The target is a DUF5678 domain-containing protein from the TACK group of archaea, and the sequence used here may be just one domain of it. Its binding site combined a strand, H99 to V103, with neighboring loops and helical surfaces around L45, N52 and I89.

Target sequence: MTLVVKKVDERKLREFKAEAIRRGLTLSQAIEEAMDLWLSSRLLLTEADANNEAYAREKERLLKEHRGMYAVFAHARLVGVYATLDEVIAALKGIRPKHAVVVKVGEDKGGELEWWGGSTFL

The starting design was a 66-residue minibinder: SLWLVEAPDGIFVNGADRPVLLFTSFNRRTYTVPVDPDQEDGEVRAIVREGNEPPRETTVRIRRID

Predicted structure:
């Protein structure tokens, strides 16, 4: 099928074509990959939003009862609260969700370029 | 695969059935993290979007956990 698109940003299109070449893709293949990603992203972002909302609902209680622990959210609910990241990983391997949010209770991520999980590479 | 992602504003887990990890943090930052078919653990570049600001590049750490 032939696709014709007008009013595309020329700089963006040039960068897109260059990237396709670097990956060894035809332009058609790169466009198909981009369409697949675009179509699927809506569902993934919806699930992520649901997990973030579940955290918002539980946040105050978690701060009172589980400060310093890891809370895990998947499938729009609190999966559990764990003392260590290894326990979190074990739980998530059993569930295998498409998205999960892991929060260390009482450690608000500031939204600035702050470090996370003890790493300073940020 | 099941990937643990350590980003500046949170820890996330993503199942990758496609060439990117895509998630939104509680701070409403949307991360796009490209992953190769043979992706190794480590630091990767990500695109982050927040509100109407221009997209930025950042580094996240990913680890396969399955």
């Amino acid at each position: 099928m032939t696709l014709v698109v007008k009013k595309v940003d020329e700089r963006k299109l040039r960068e897109f074509k260059a990237e396709a070449i670097r990956r060894g893709l035809t332009l058609s293949q790169a466009i198909e990959e981009a369409m697949d990603l675009w179509l699927s992203s809506r569902l993934l972002l919806t699930e992520a939003d649901a997990n973030n909302e579940a955290y918002a609902r539980e946040k105050e209680r978690l701060l009172k009862e589980h400060r310093g622990m890891y809370a895990v959210f998947a499938h729009a609910r609190l999966v559990g609260v764990y003392a260590t990241l290894d326990e979190v990983i074990a739980a998530l391997k059993g569930i295998r969700p498409k998205h999960a949010v892991v929060v260390k209770v009482g450690e608000d991520k500031g939204g600035e370029l702050e470090w996370w999980g003890g790493s300073t590479f940020l | 695969s099941l990937w643990l992602v350590e980003a500046p504003d949170g820890i996330f887990v993503n199942g990758a059935d496609r060439p990117v990890l895509l998630f939104t943090s509680f701070n409403r930052r949307t991360y796009t993290v490209p992953v190769d078919p043979d992706q190794e653990d480590g630091e990767v570049r990500a695109i982050v979007r927040e509100g109407n600001e221009p997209p930025r590049e950042t580094t996240v750490r990913i680890r396969r956990i399955d």

All structures and outcomes here were computed rather than measured, so effects on binding are informed guesses at best. Each trial mutated the reference, meaning the best binder so far.

Trial 1 made I65D in a binder loop, where isoleucine had rested against the target's I89. The predicted verdict was destabilizing for binding. The model could not place the variant with confidence, perhaps because a charged carboxylate makes a poor partner for a hydrocarbon side chain.

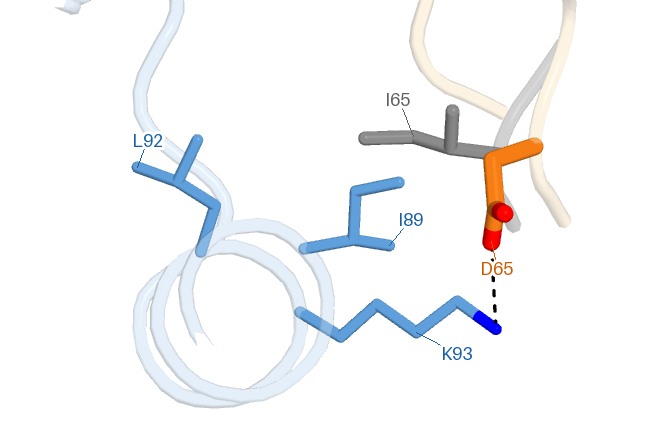
I65D near the target's I89, L92 and K93, with the old side chain gray, the new one orange and target residues blue. These views use one predicted model apiece and draw its polar contacts as dashes; the text follows the consensus of the predictions, so the two can differ.

Trial 2 made N27D, at a loop asparagine that had grazed the target's K109, G110 and G111. Predicted association was on par with the reference. The aspartate found no lasting partner, and there had probably been little to lose.

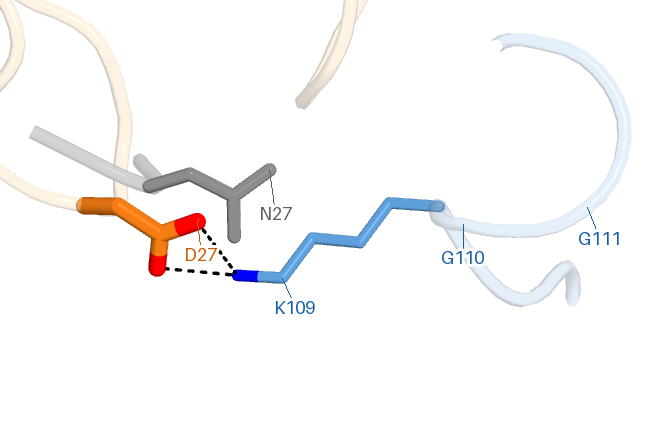
N27D with the target's K109, G110 and G111.

Trial 3 tried R63K in strand 6, where arginine had only brushed the target's I89. The variant was expected to match the reference as a binder. It settled differently, with lysine against the target's W115 and W116, but those contacts brought no evident advantage.

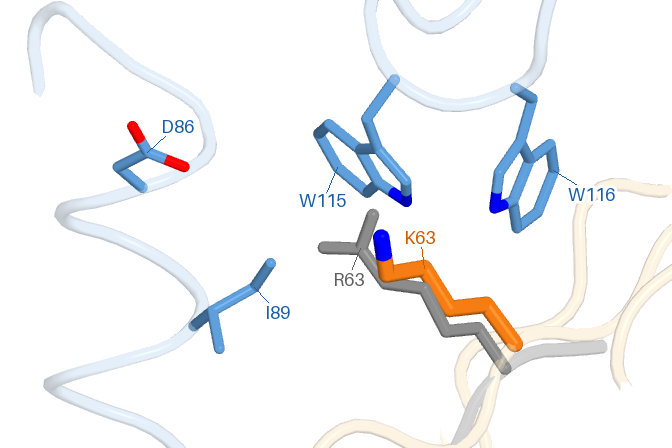
R63K with the target's D86, I89, W115 and W116.

Trial 4 made T24S in strand 3, where the threonine's backbone had hydrogen-bonded to the target's N52. The modelled verdict was stabilizing, and T24S entered the reference. Serine kept that bond and added one to the target's D49, while the binder's T30 reached the target's L45. Dropping the methyl group may have freed the hydroxyl to face the carboxylate.

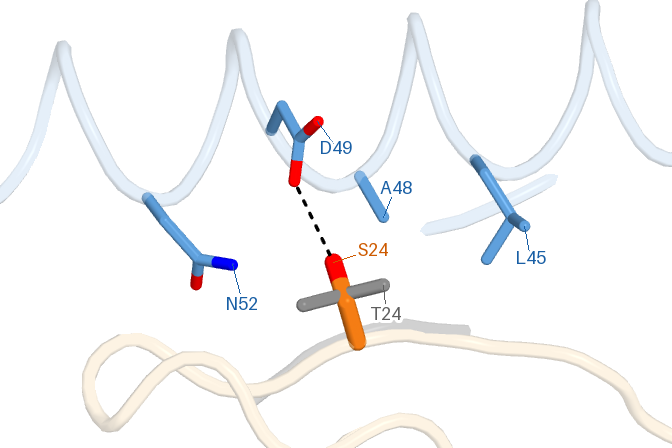
T24S with the target's L45, A48, D49 and N52.

Trial 5 made F12K in strand 2, replacing a ring that had leaned on the target's V101. Predicted association was strongly disfavored relative to the reference, and no reliable arrangement of the complex emerged. A long, positively charged side chain may be hard to accommodate where the two proteins pair their strands.

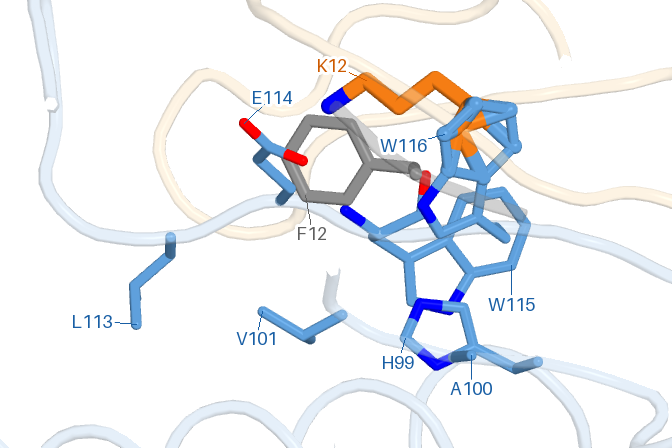
F12K with the target's H99 to V101 and L113 to W116.

Trial 6 returned to the binder's R63 and its faint contact with the target's I89, this time with R63Y. The variant was predicted to equal the reference. The binder moved, and tyrosine made no consistent contact. Together with R63K, this suggested that the position contributed little.

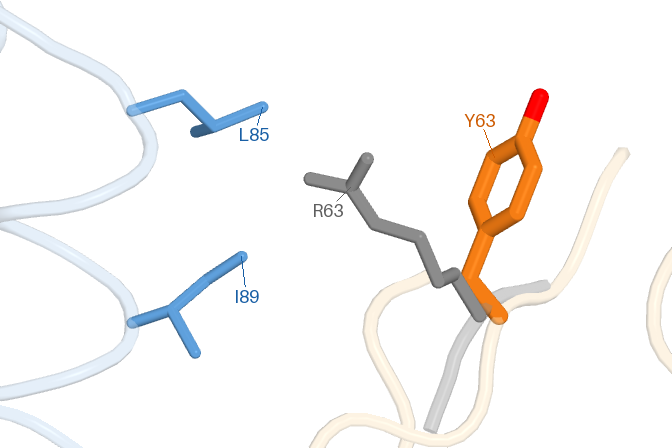
R63Y with the target's L85 and I89.

Trial 7 made I65W, enlarging the binder side chain that lay against the target's I89. The computed verdict was destabilizing. Tryptophan reached the target's I89, L92 and K93, but the binder's neighboring D66 lost its salt bridge to the target's R96. The bulky ring may have gained surface at the cost of disturbing the binder's tail.

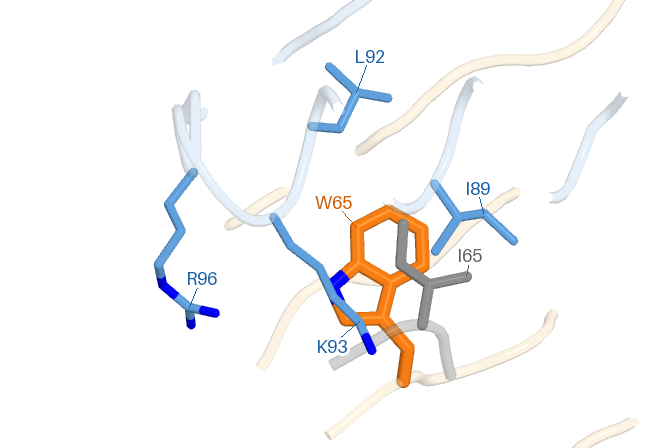
I65W with the target's I89, L92, K93 and R96.

Trial 8 tried R56Y in strand 6, where arginine had lain against the target's W115. Modelled association was level with the reference. Tyrosine only skimmed the target's L113, so the contact with that tryptophan seemed dispensable.

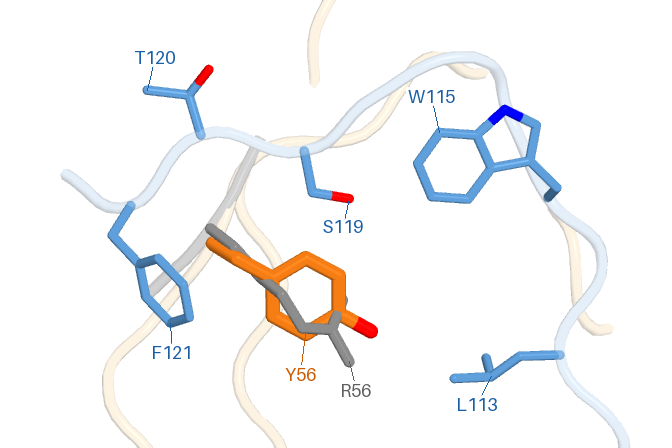
R56Y with the target's L113, W115 and S119 to F121.

Trial 9 made A7E in strand 1, at an alanine with no regular target partner. The reference was predicted to remain the better binder. Glutamate found no partner either, but the binder repositioned: its R18 lost the target's L37 and S40, and its L22 lost the target's L45. The effect looked indirect, and the contacts did not reveal its cause.

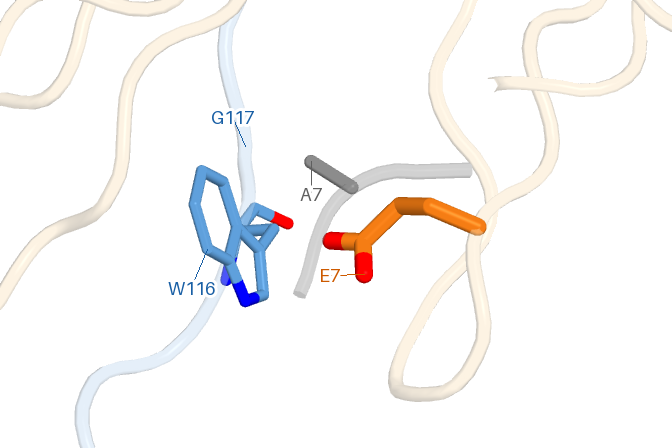
A7E with the target's W116 and G117.

Trial 10 made D17A, at a loop aspartate that had formed a salt bridge with the target's K98. The predicted verdict was neutral. Alanine lost the bridge, while the binder's F26 gained contact with the target's V101 and V103. Those gains may have compensated, or the bridge may have been worth little, as is common for charge pairs exposed to water.

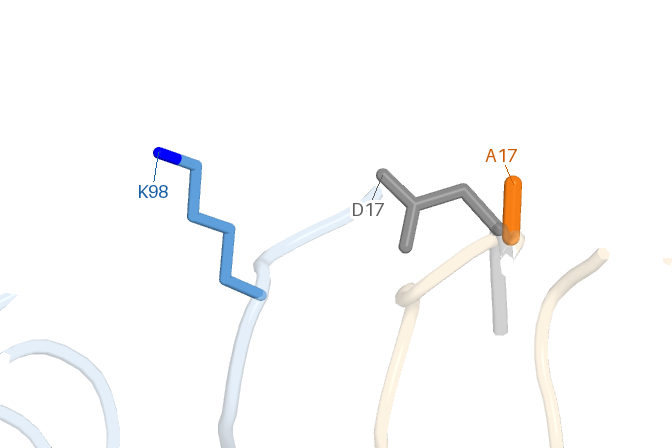
D17A with the target's K98.

Trial 11 combined D9I, L22I and R29M. The binder's D9 and R29 had grazed the target's E112 and W115, respectively, while its L22 had nestled against the target's S41 and L45. Predicted association was disfavored relative to the reference. I9 reached the target's W115, but I22 made only glancing contacts and M29 none that persisted. The binder shifted, losing the backbone bond from its G15 to the target's K98 and the contacts of its R18. Poorer packing at position 22 was a plausible cause, though no mutation was isolated.

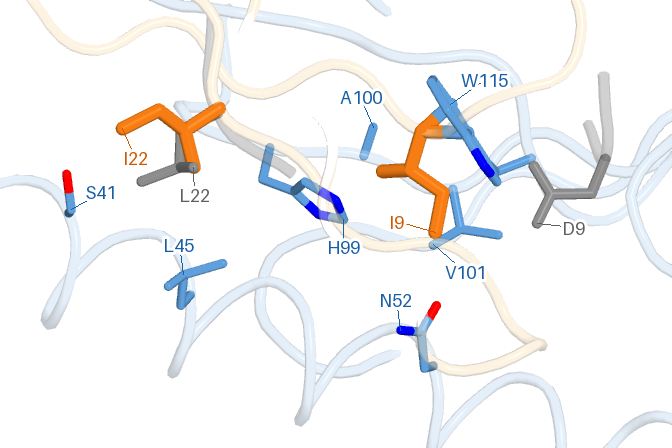
D9I and L22I with the target's S41, L45, N52, H99 to V101 and W115, with the old binder overlaid on the new pose.

Trial 12 made D9M alone, at the loop residue that had brushed the target's E112. The variant was expected to bind about as well as the reference. M9 formed a backbone hydrogen bond with the target's G110, but the binder's R18 and L22 lost contact with the target's L37 and L45, respectively. Gains and losses may have cancelled.

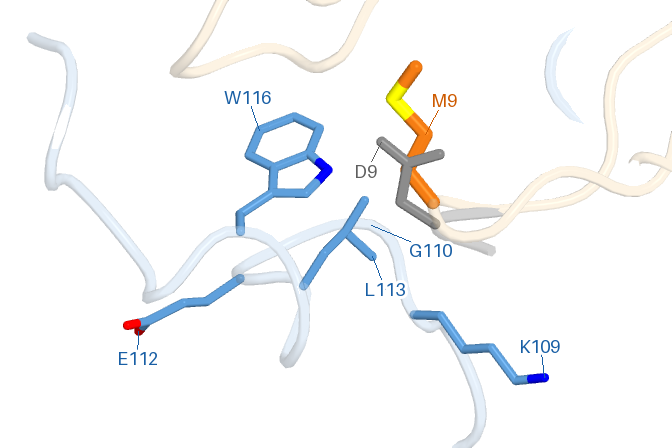
D9M with the target's K109, G110, E112, L113 and W116.

Trial 13 made G15R in strand 2, where glycine had bonded backbone to backbone with the target's K98. The computed verdict was stabilizing, and G15R joined T24S in the reference. Arginine kept that bond, lay along the same lysine and hydrogen-bonded to the backbone of the target's R96. The binder's R18 and L22 also gained contact with the target's D36 and L44, respectively. These additions apparently outweighed the closeness of two positive charges.

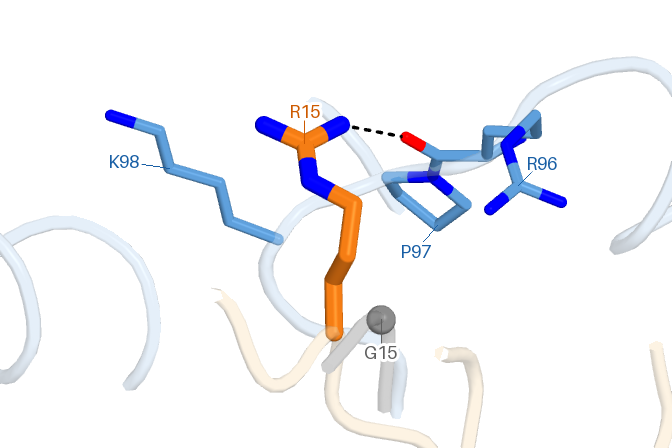
G15R with the target's R96, P97 and K98.

Trial 14 made I65P, again replacing the binder's contact with the target's I89. The reference was predicted to be the better binder by a wide margin, and the model gave no trustworthy placement. Proline is short and constrains the backbone. With aspartate and tryptophan also faring worse, the position seemed to need isoleucine's shape as well as its hydrophobicity.

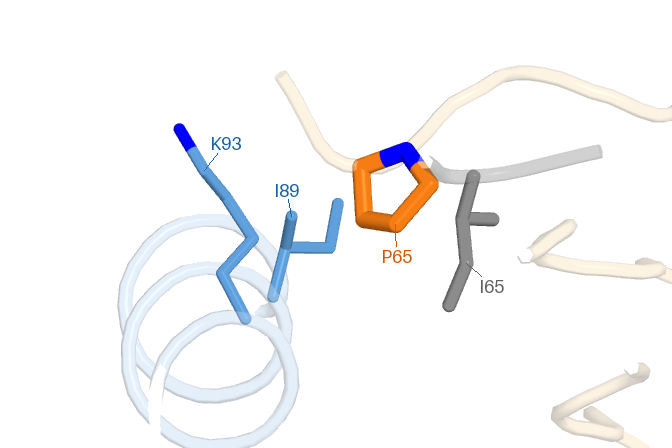
I65P with the target's I89 and K93.

Trial 15 combined P8I, I11V and S24A. The binder's P8 had skimmed the target's K109, its I11 had paired with and rested on the target's V102, and its S24 had bonded to the target's D49 and N52. The predicted verdict was destabilizing. V11 preserved its contacts and I8 had no stable partner, while A24 lost both hydrogen bonds. Removing the hydroxyl was a likely contributor, although the mutations were not separated.

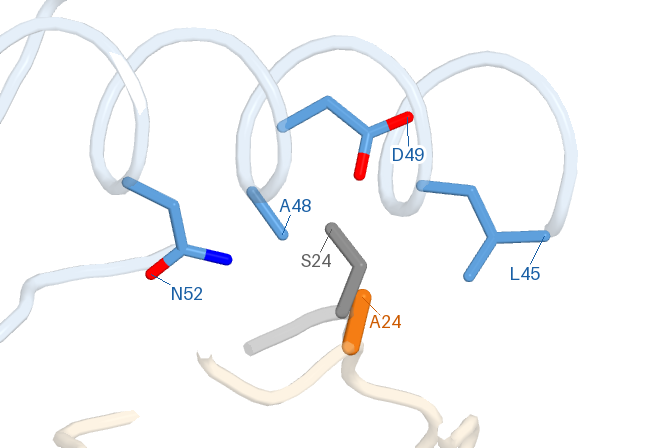
S24A with the target's L45, A48, D49 and N52.

Trial 16 combined F12N, F26L and N27Y. The binder's F12 had touched the target's V101, its F26 had lain against the target's N52 and Y55 with a backbone bond to N52, and its N27 had lacked a lasting partner. Predicted association was favored over the reference, and all three mutations were carried forward. N12 hydrogen-bonded to the target's H99, and Y27 rested on the target's G110. L26 lost the backbone bond but touched the target's N52, Y55 and V101, perhaps taking over the packing that F12 had supplied. No single mutation could be credited, but position 12 evidently did not require a ring in this setting.

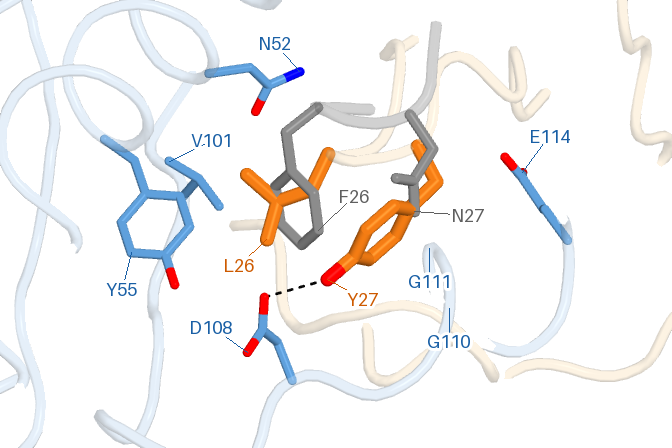
F26L and N27Y with the target's N52, Y55, V101, D108, G110, G111 and E114.

Trial 17 combined R18T, S24K and E50R. The binder's R18 had formed a salt bridge with the target's D36, its S24 had bonded to the target's D49 and N52, and its E50 had grazed the target's E114. The variant was expected to match the reference, which stayed unchanged. T18 gave up its bridge and R50 had no regular partner, while K24 bridged to the target's D49 and kept the backbone bond to N52. One charge pair may have offset the other.

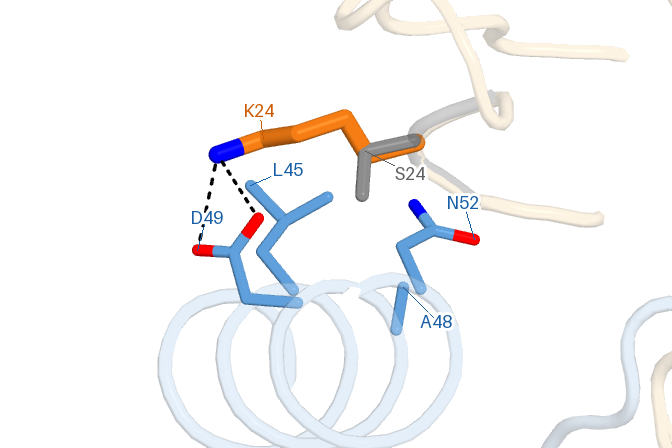
S24K with the target's L45, A48, D49 and N52.

The best design overall came from trial 16 and carried F12N, G15R, T24S, F26L and N27Y. It was predicted to bind far better than the start, with a confidently modelled interface.

Final sequence: SLWLVEAPDGINVNRADRPVLLFSSLYRRTYTVPVDPDQEDGEVRAIVREGNEPPRETTVRIRRID

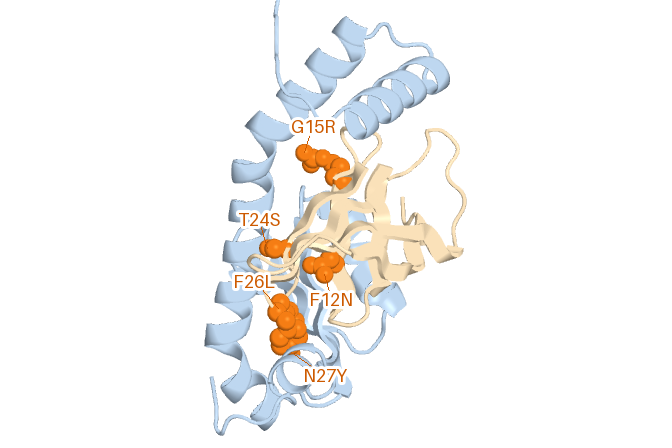
The final complex, with the target pale blue, the binder pale orange and side chains that differ from the start as orange spheres.

For this target, the predictions favored a binder strand, residues 11 to 15, bonded to the backbone of the target's K98, A100 and V102. Hydrophobic side chains at binder positions 11 and 13 covered the target's V102 and L92, and arginine at 15 added a bond to the backbone of the target's R96. Position 12 accepted phenylalanine, or asparagine alongside L26 and Y27.

Against the target's helices, the favored design used leucine at binder position 22 for S41, L44 and L45, and leucine at 26 for N52 and Y55. Position 24 appeared to want a partner for the target's D49: serine beat threonine, and lysine was tolerated in combination. Isoleucine remained the best fit at position 65 against the target's I89, with the binder's D66 paired to the target's R96.

The predictions argued against lysine at binder position 12, glutamate at 7, and aspartate, tryptophan or proline at 65. They cast more tentative doubt on isoleucine at 22 and alanine at 24, which were tested only in combinations. Single mutations at binder positions 9, 17, 56 and 63 made little predicted difference, even when they added contacts.